Designing a nanobody against a Burkholderia gladioli polyketide synthase subunit

The surface this nanobody covers on its target, a polyketide synthase subunit from Burkholderia gladioli, is a mostly helical patch bordered by a loop, with a mixture of hydrophobic, polar and charged side chains.

Target sequence, possibly a single domain of the subunit: MMQTTLAAVQPDTEKALEIQNWMIAYLVKQSGIDYAEINLDKEFIDYGFDSAAALRMVGDLEDYLERKLSPSLPYEYPTVAQLSRALAVGR

Starting nanobody: QVQLVESGGGLVQPGGSLRLSCAASGSISRILAIGWYRQAPGKQRELVAHIASLGGTDYADSVKGRFTISRDNAKNTVYLQMNSLKPEDTAVYYCNELGVVVNEGGGITLEPSSSWGQGTQVTVSS

The predicted pose of the binder on its target:
């Protein structure tokens, strides 16, 4: 059972939370940052992502989601909160 | 709702080893992290180690270098390998899922679910 602090889940909200969790785990794994330093509204550039890191993340997201993604997505949606929601609705 | 069941505890001499298992009733792939906790008599439950969905691990200072957490997604099981056991490791060990609580301002904290299993007793007898 997940925590009770989350709002009631709609299908797109549930998908966004799943992608959000993947991205949190990805940032910890790839960037070596503590969970306490993660902020859902912090921009990827502020974690130290350069162009190569952003492209790598898009490629890893493509593998996870099993679909093609635009390499521009992390610039259009530059935070975990924004990108996870966009991906949940099919971007 | 995923149920987690602990097993593998026992009585062991100092310096010995045990491997604990945390078996899930369903898929653990969508759970951000699963953690092992322990509670000695008269003490608060404490996080010992956790493993994230992509394999990242973290350990309490008191067990670093002696304990290893791992996961087997095909078996929906998380393991805690405990080596070089000390009397201070004597406790009931519990596993639980860790979820994200989003704080004001967008930060996060990890918190265990409110539902705890029976645990598995580890006794290290000097």
């Amino acid at each position: 059972m997940m925590q009770t602090t989350l709002a009631a889940v709609q299908p797109d909200t549930e998908k966004a939370l799943e992608i959000q969790n993947w991205m949190i785990a990805y940032l910890v794994k790839q960037s070596g940052i503590d969970y306490a330093e993660i902020n859902l509204d912090k921009e990827f550039i502020d974690y130290g992502f350069d162009s190569a890191a952003a492209l790598r993340m898009v490629g890893d997201l493509e593998d996870y989601l099993e679909r093609k993604l635009s390499p521009s997505l992390p610039y259009e949606y530059p935070t975990v909160a924004q990108l996870s929601r966009a991906l949940a609705v099919g971007r | 709702q995923v149920q987690l069941v602990e097993s593998g505890g026992g009585l062991v001499q100092p310096g010995g080893s045990l491997r604990l298992s945390c078996a899930a009733s369903g898929s653990i792939s969508r759970i951000l992290a699963i953690g092992w906790y322990r509670q000695a008599p008269g003490k608060q439950r404490e996080l010992v180690a956790h493993i994230a969905s992509l394999g990242g691990t973290d350990y309490a200072d008191s067990v670093k270098g002696r304990f290893t957490i791992s996961r087997d997604n095909a078996k929906n099981t998380v393991y805690l390998q405990m080596n070089s056991l000390k009397p201070e490791d004597t406790a009931v060990y519990y596993c639980n899922e860790l979820g994200v609580v989003v704080n004001e301002g967008g930060g996060i904290t990890l918190e265990p679910s409110s539902s705890w299993g029976q645990g598995t007793q580890v006794t290290v007898s000097s």

All structures and binding effects described here come from a model, and none is an experimental result. Residues are numbered sequentially along each chain, without an antibody numbering scheme.

At the start, the binder's CDR1 rests R30 on target E18 and L32 on target N21, I24 and A25. CDR2 lays L54 over target W22, A25 and Y26, while CDR3 reaches target I24, Y35 and the loop from I38 to L40. Every replacement is made in the binder, and each design is built from and compared with the incumbent, the best design so far.

Design 1. Problem: What follows from R30W+L54M, in CDR1 and CDR2? Solution: Predicted binding is reduced, and the starting nanobody stays. W30 lies against target W22 and A25, where R30 met E18. M54 moves to target V28 and K29 from leucine's place on W22, A25 and Y26, and binder L32 loses target N21. The bulky indole may displace its neighbours, but neither replacement can be blamed alone.

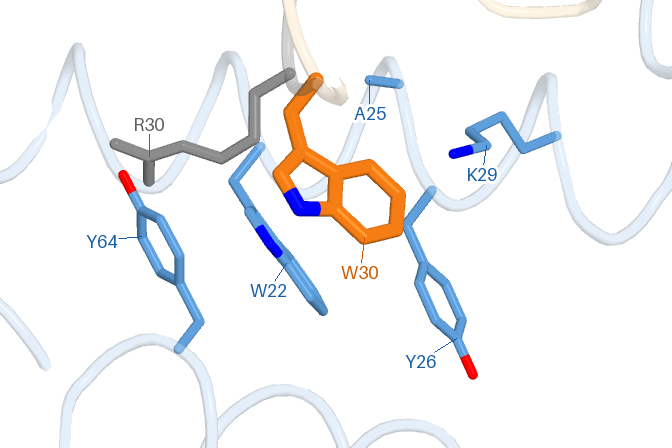
R30W near target W22, A25, Y26, K29 and Y64, with the old binder laid onto the new pose, the old side chain gray, the new one orange and target residues blue. In every panel, a dashed line is a polar contact in that particular model; the discussion ignores those that don't recur across predictions.

Design 2. Problem: How does A52G+S114E fare, removing a methyl group in CDR2 and adding a charge in CDR3? Solution: The pair is predicted to be beneficial and becomes the incumbent. Binder position 52 only grazes target Y35 before and after, and position 114 has no lasting contact either way. Binder R30 stops packing against target E18, as does binder L54 against target W22. These contacts do not explain the gain.

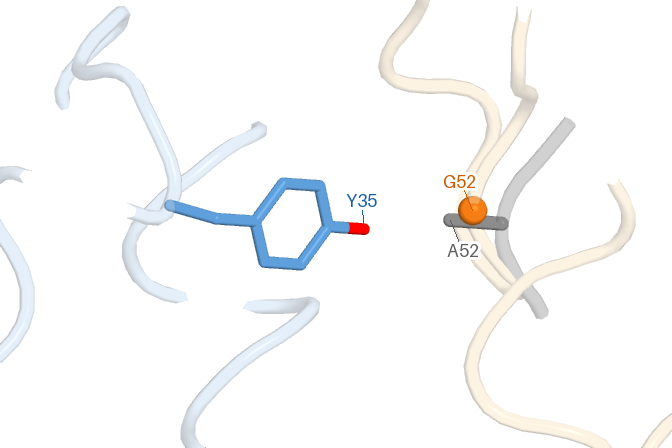
A52G beside target Y35.

Design 3. Problem: Does it matter if a CDR3 leucine becomes its isomer, in L110I? Solution: Predicted binding is greatly reduced, so the incumbent stands. Both side chains lie against target Y35, and binder L54 even regains target W22, so the contacts offer no clear cause. Isoleucine branches closer to the backbone and may fit the ring less comfortably.

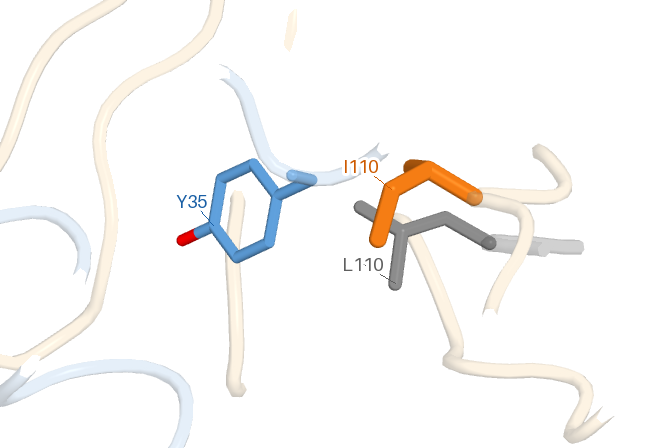
L110I beside target Y35.

Design 4. Problem: What happens when G106L gives a CDR3 glycine a hydrophobic side chain? Solution: It is predicted to be strongly deleterious and is dropped. Binder G106 makes a main-chain hydrogen bond with the backbone of target L40, whereas the variant cannot be placed with confidence. Such a close approach of backbones may leave little room for a side chain.

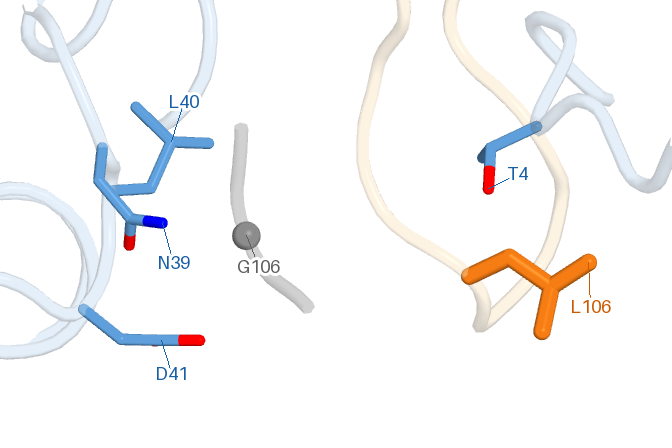
G106L laid onto the earlier design's pose, with target T4, N39, L40 and D41.

Design 5. Problem: What of L54I+I108L, which exchanges isomers in CDR2 and CDR3? Solution: This is a far poorer predicted binder, and neither replacement is kept. In the incumbent, L54 covers target A25, Y26 and K29, and I108 nestles among target I24, I38 and L40. The variant has no reliable pose. Side-chain shape probably matters at one or both sites, since hydrophobicity hardly changes.

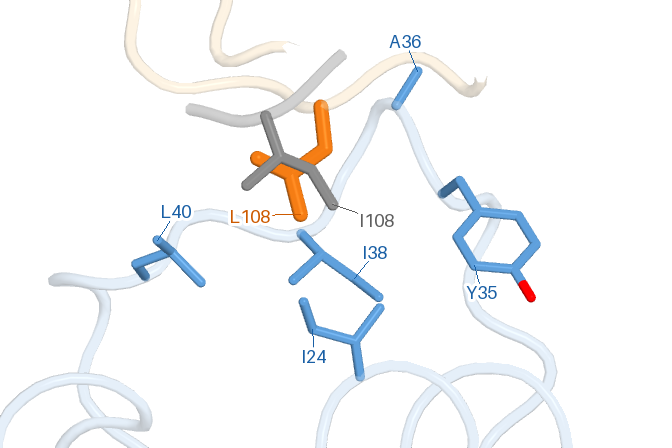
I108L among target I24, Y35, A36, I38 and L40.

Design 6. Problem: How does the small, polar side chain of G106S compare with glycine? Solution: By the model, this design is much less likely to bind, and glycine stays. The backbone pairing with target L40 gives way to an uncertain placement. With serine and leucine both disfavored, the binder's loop may need a backbone conformation that only glycine adopts easily.

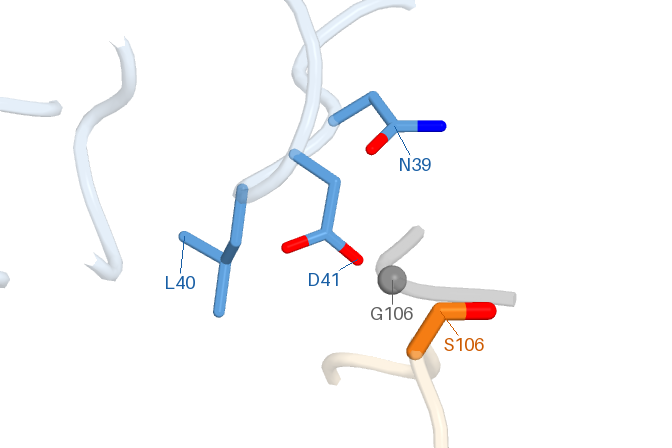
G106S near target N39, L40 and D41.

Design 7. Problem: What does an amide do in CDR3, with L110N? Solution: It is predicted to be very harmful and is set aside. Binder L110 leans on target Y35, but with asparagine the model finds no convincing arrangement. Although similar in size, a polar amide is probably a poor substitute for hydrocarbon against that ring.

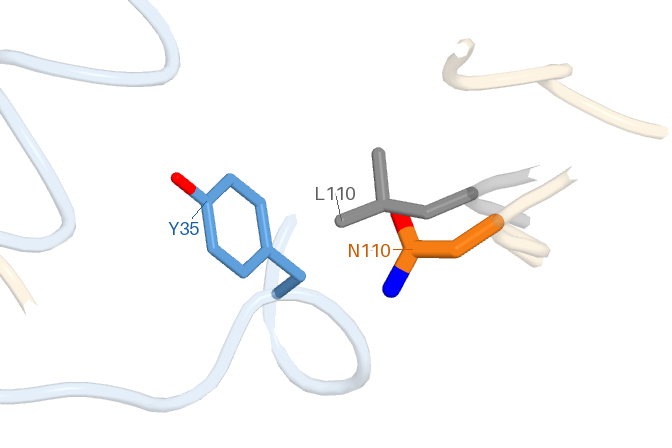
L110N laid onto the earlier design's pose, with target Y35.

Design 8. Problem: What is the effect of giving a CDR2 glycine a branched side chain, in G56V? Solution: Predicted binding is improved, and G56V joins A52G+S114E in the incumbent. Glycine only brushes target K29, while valine settles against both V28 and K29. It plausibly buries nonpolar surface on the target valine and the lysine's hydrocarbon stem. The gain comes even though binder R30 now approaches the like charge of target K15.

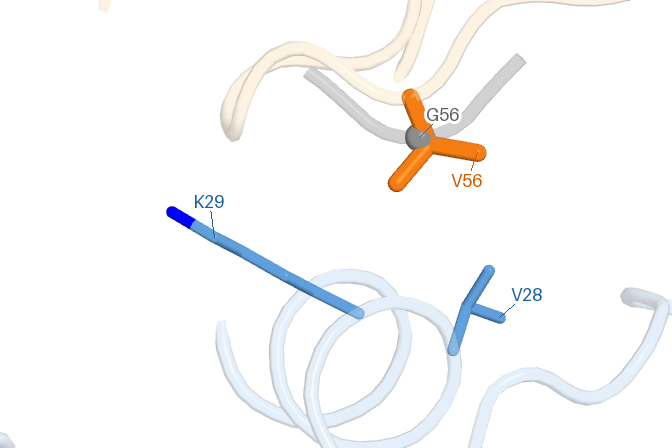
G56V beside target V28 and K29.

Design 9. Problem: How does L32N+G107D fare, putting an amide in CDR1 and an acid in CDR3? Solution: Predicted binding is sharply reduced, and the incumbent holds. Binder L32 sits against target N21, I24, A25 and Y35, while binder G107 skims target I38 and N39. No dependable pose remains afterwards, and this design alone cannot separate the two effects.

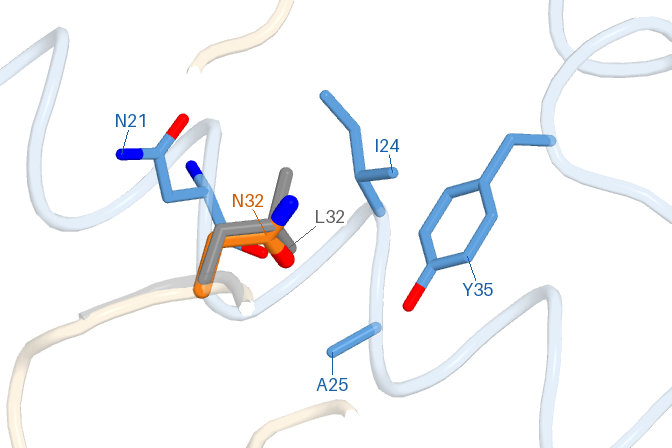
L32N laid onto the earlier design's pose, with target N21, I24, A25 and Y35.

Design 10. Problem: And what does L32N do by itself? Solution: It too is predicted to be strongly deleterious, so leucine is retained. The packing on target N21, I24, A25 and Y35 again yields to an uncertain pose, probably because this largely nonpolar spot cannot repay an amide for the water it gives up. L32N suffices for a large loss, leaving the effect of G107D unknown.

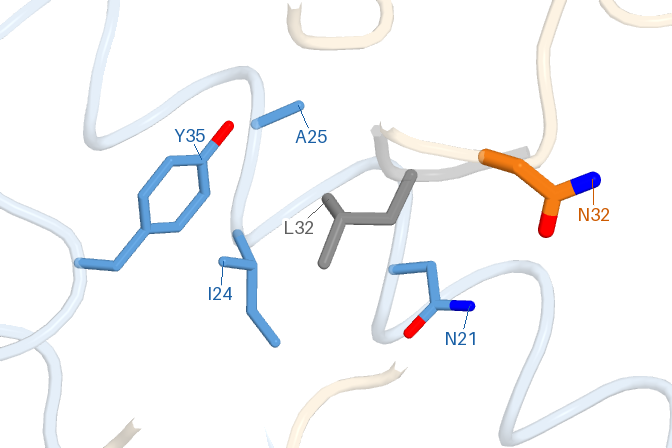
L32N alone, laid onto the earlier design's pose near target N21, I24, A25 and Y35.

Design 11. Problem: What comes of G105L+G107K, on either side of binder G106? Solution: The result is a much poorer predicted binder and is not carried forward. The backbone hydrogen bond from binder G105 to target N39 disappears, and L105 finds no stable partner. K107 grazes target A36 instead of I38 and N39. The whole binder shifts, and its R30 leaves target K15. The new side chains may reshape the glycine-rich turn, though their separate roles are unresolved.

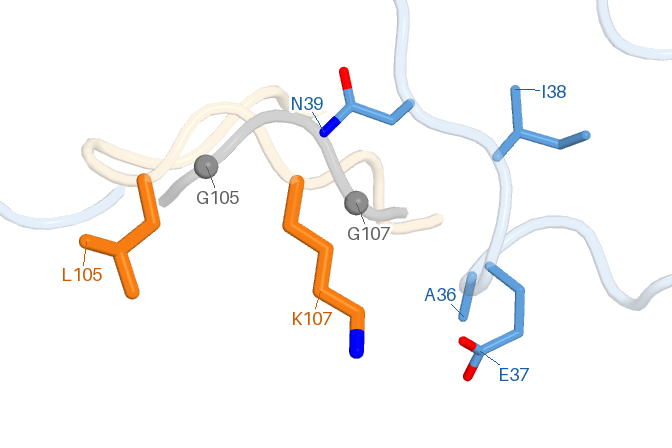
G105L+G107K near target A36, E37, I38 and N39.

Design 12. Problem: How does a long, positively charged side chain serve in L110R? Solution: The model makes this design far less likely to bind, and leucine stays. Its contact with target Y35 is exchanged for no trustworthy pose. Arginine can stack on aromatic rings, but its length or charge seems unsuited to this site.

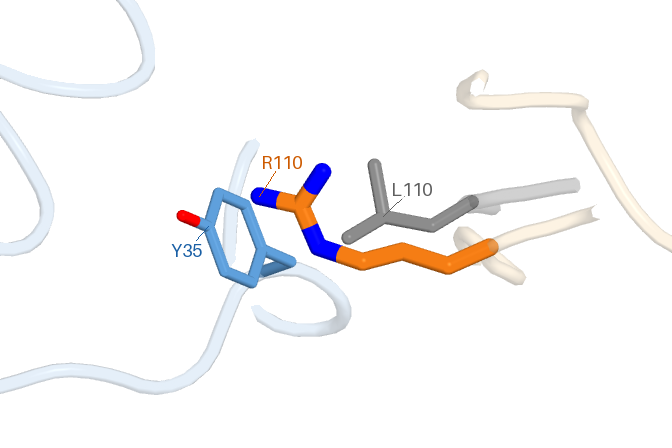
L110R laid onto the earlier design's pose, with target Y35.

Design 13. Problem: What about a small nonpolar side chain there, in L110A? Solution: This is predicted to be very harmful, leaving the incumbent in place. The model cannot settle on a pose, and a methyl group is probably too short to cover target Y35 as leucine does. Together with isoleucine, asparagine and arginine, alanine suggests that the site needs leucine's particular reach, shape and hydrophobicity.

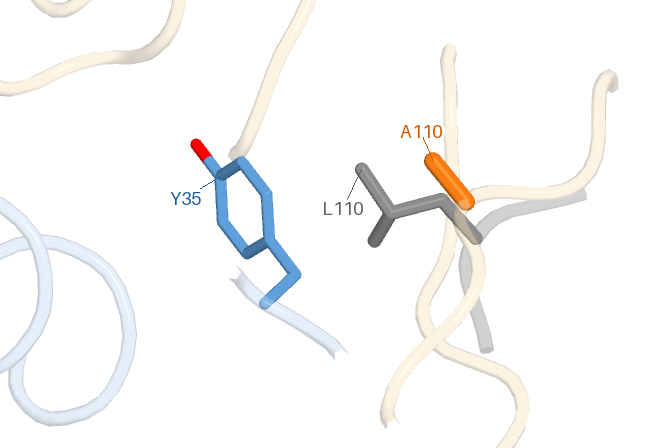
L110A laid onto the earlier design's pose, with target Y35.

Design 14. Problem: What happens when R30P removes a positive charge from CDR1? Solution: Predicted binding is greatly reduced, so arginine remains. In the incumbent, R30 lies near target K15 but also forms a salt bridge with target E18. The proline variant has no reliable placement. Losing the bridge, constraining the backbone, or both may outweigh any relief from repulsion.

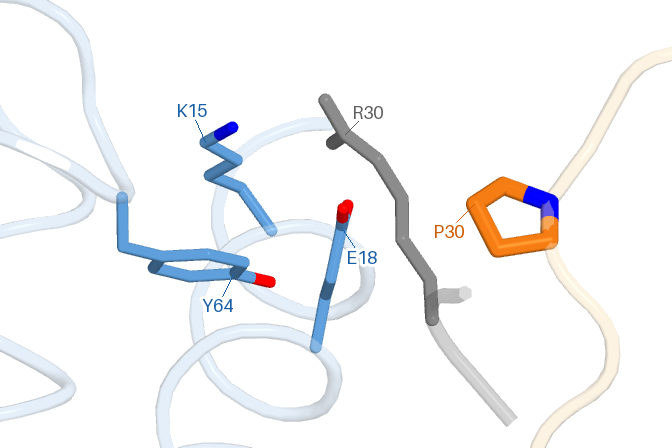
R30P laid onto the earlier design's pose, with target K15, E18 and Y64.

Design 15. Problem: Where does S53R+G106F lead, with larger residues in CDR2 and CDR3? Solution: The pair is predicted to be highly deleterious and is discarded. Beforehand, binder S53 lightly touches target A25 and binder G106 pairs with target L40. Afterwards, the pose is uncertain. The earlier replacements of G106 make phenylalanine a likely cause, but S53R is not tested alone.

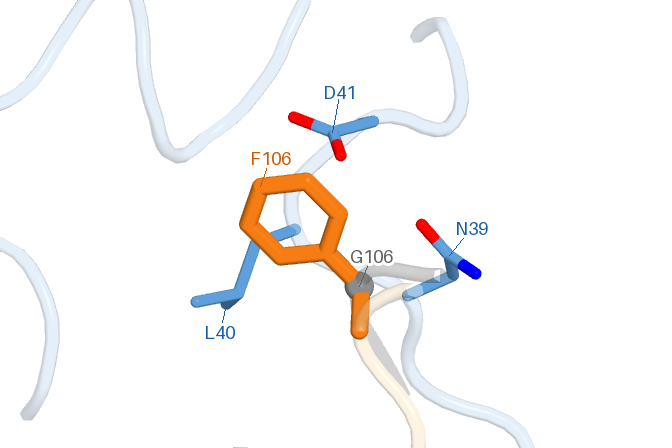
G106F laid onto the earlier design's pose, with target N39, L40 and D41.

Design 16. Problem: How does CDR3 respond to G106A+I108T? Solution: This design is much less likely to bind, by the model, and the incumbent is kept. It lacks a credible pose, whereas the incumbent bonds G106 to target L40 and fits I108 against target I24, Y35, I38 and L40. Alanine may strain the turn, and threonine brings a hydroxyl into a hydrophobic cluster. Either could be responsible.

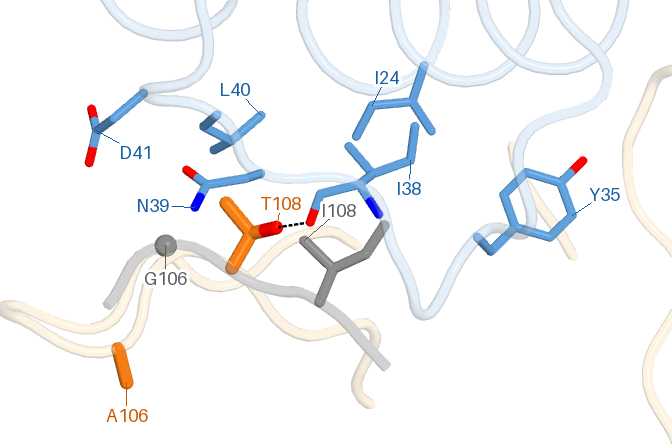
G106A+I108T near target I24, Y35, I38, N39, L40 and D41.

Design 17. Problem: What does an aromatic ring do in CDR3, with V100F? Solution: This is a better predicted binder and becomes the incumbent. Valine scarcely reaches target Q20, N21 and I24, while phenylalanine rests against Q20 and I24, presumably filling space left open. Binder R30 also gains a backbone hydrogen bond with target N21.

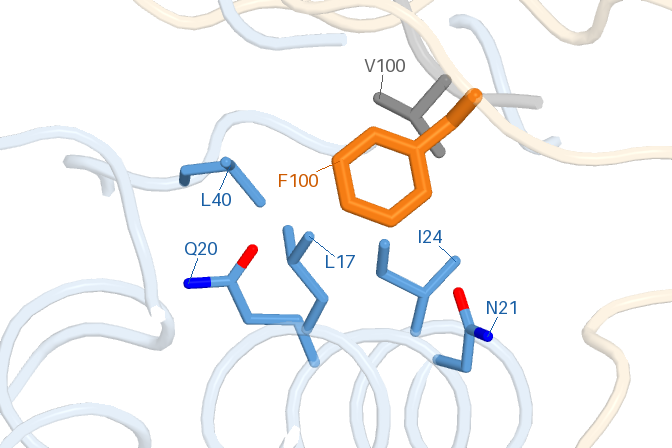
V100F among target L17, Q20, N21, I24 and L40.

The best design overall carries A52G+G56V+V100F+S114E. Its predicted binding is greatly improved over the start, and its interface is modelled with confidence.

Final nanobody: QVQLVESGGGLVQPGGSLRLSCAASGSISRILAIGWYRQAPGKQRELVAHIGSLGVTDYADSVKGRFTISRDNAKNTVYLQMNSLKPEDTAVYYCNELGFVVNEGGGITLEPSESWGQGTQVTVSS

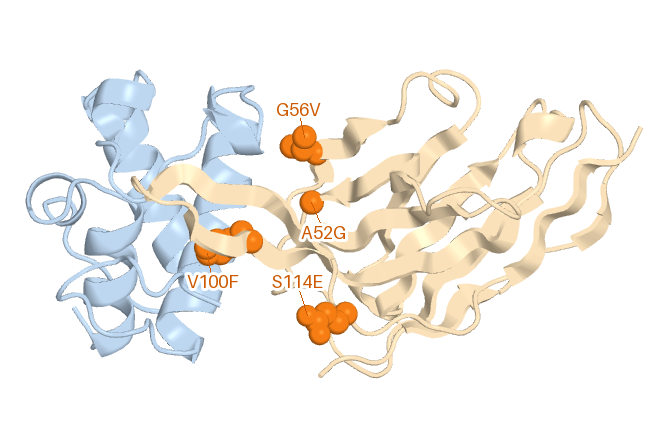
The final complex, with the target pale blue, the binder pale orange and side chains that differ from the start as orange spheres.

What, then, does this target want from a binder? The predictions favor well-fitted hydrophobic side chains: binder L32 on target N21, I24 and Y35, binder L54 on target A25 and Y26, and binder I108 on target I24, I38 and L40. Binder L110 and H50 also meet target Y35, and binder V102 meets target L40. At two positions with only glancing contact, larger nonpolar residues are favored: valine at 56 against target V28 and K29, and phenylalanine at 100 against target Q20 and I24. A52G+S114E is favored as a pair, for no evident structural reason.

The predictions also favor keeping the binder's glycine turn, where G105 and G106 offer backbone hydrogen bonds to target N39 and L40. They favor keeping binder R30 too, which ends up hydrogen-bonded to target N21 and Y64 and packed against Y64. They argue against a side chain at binder position 106, asparagine at 32, proline at 30 and every tested substitute for leucine at 110. Even an exchange of isomers can carry a large predicted cost on this surface.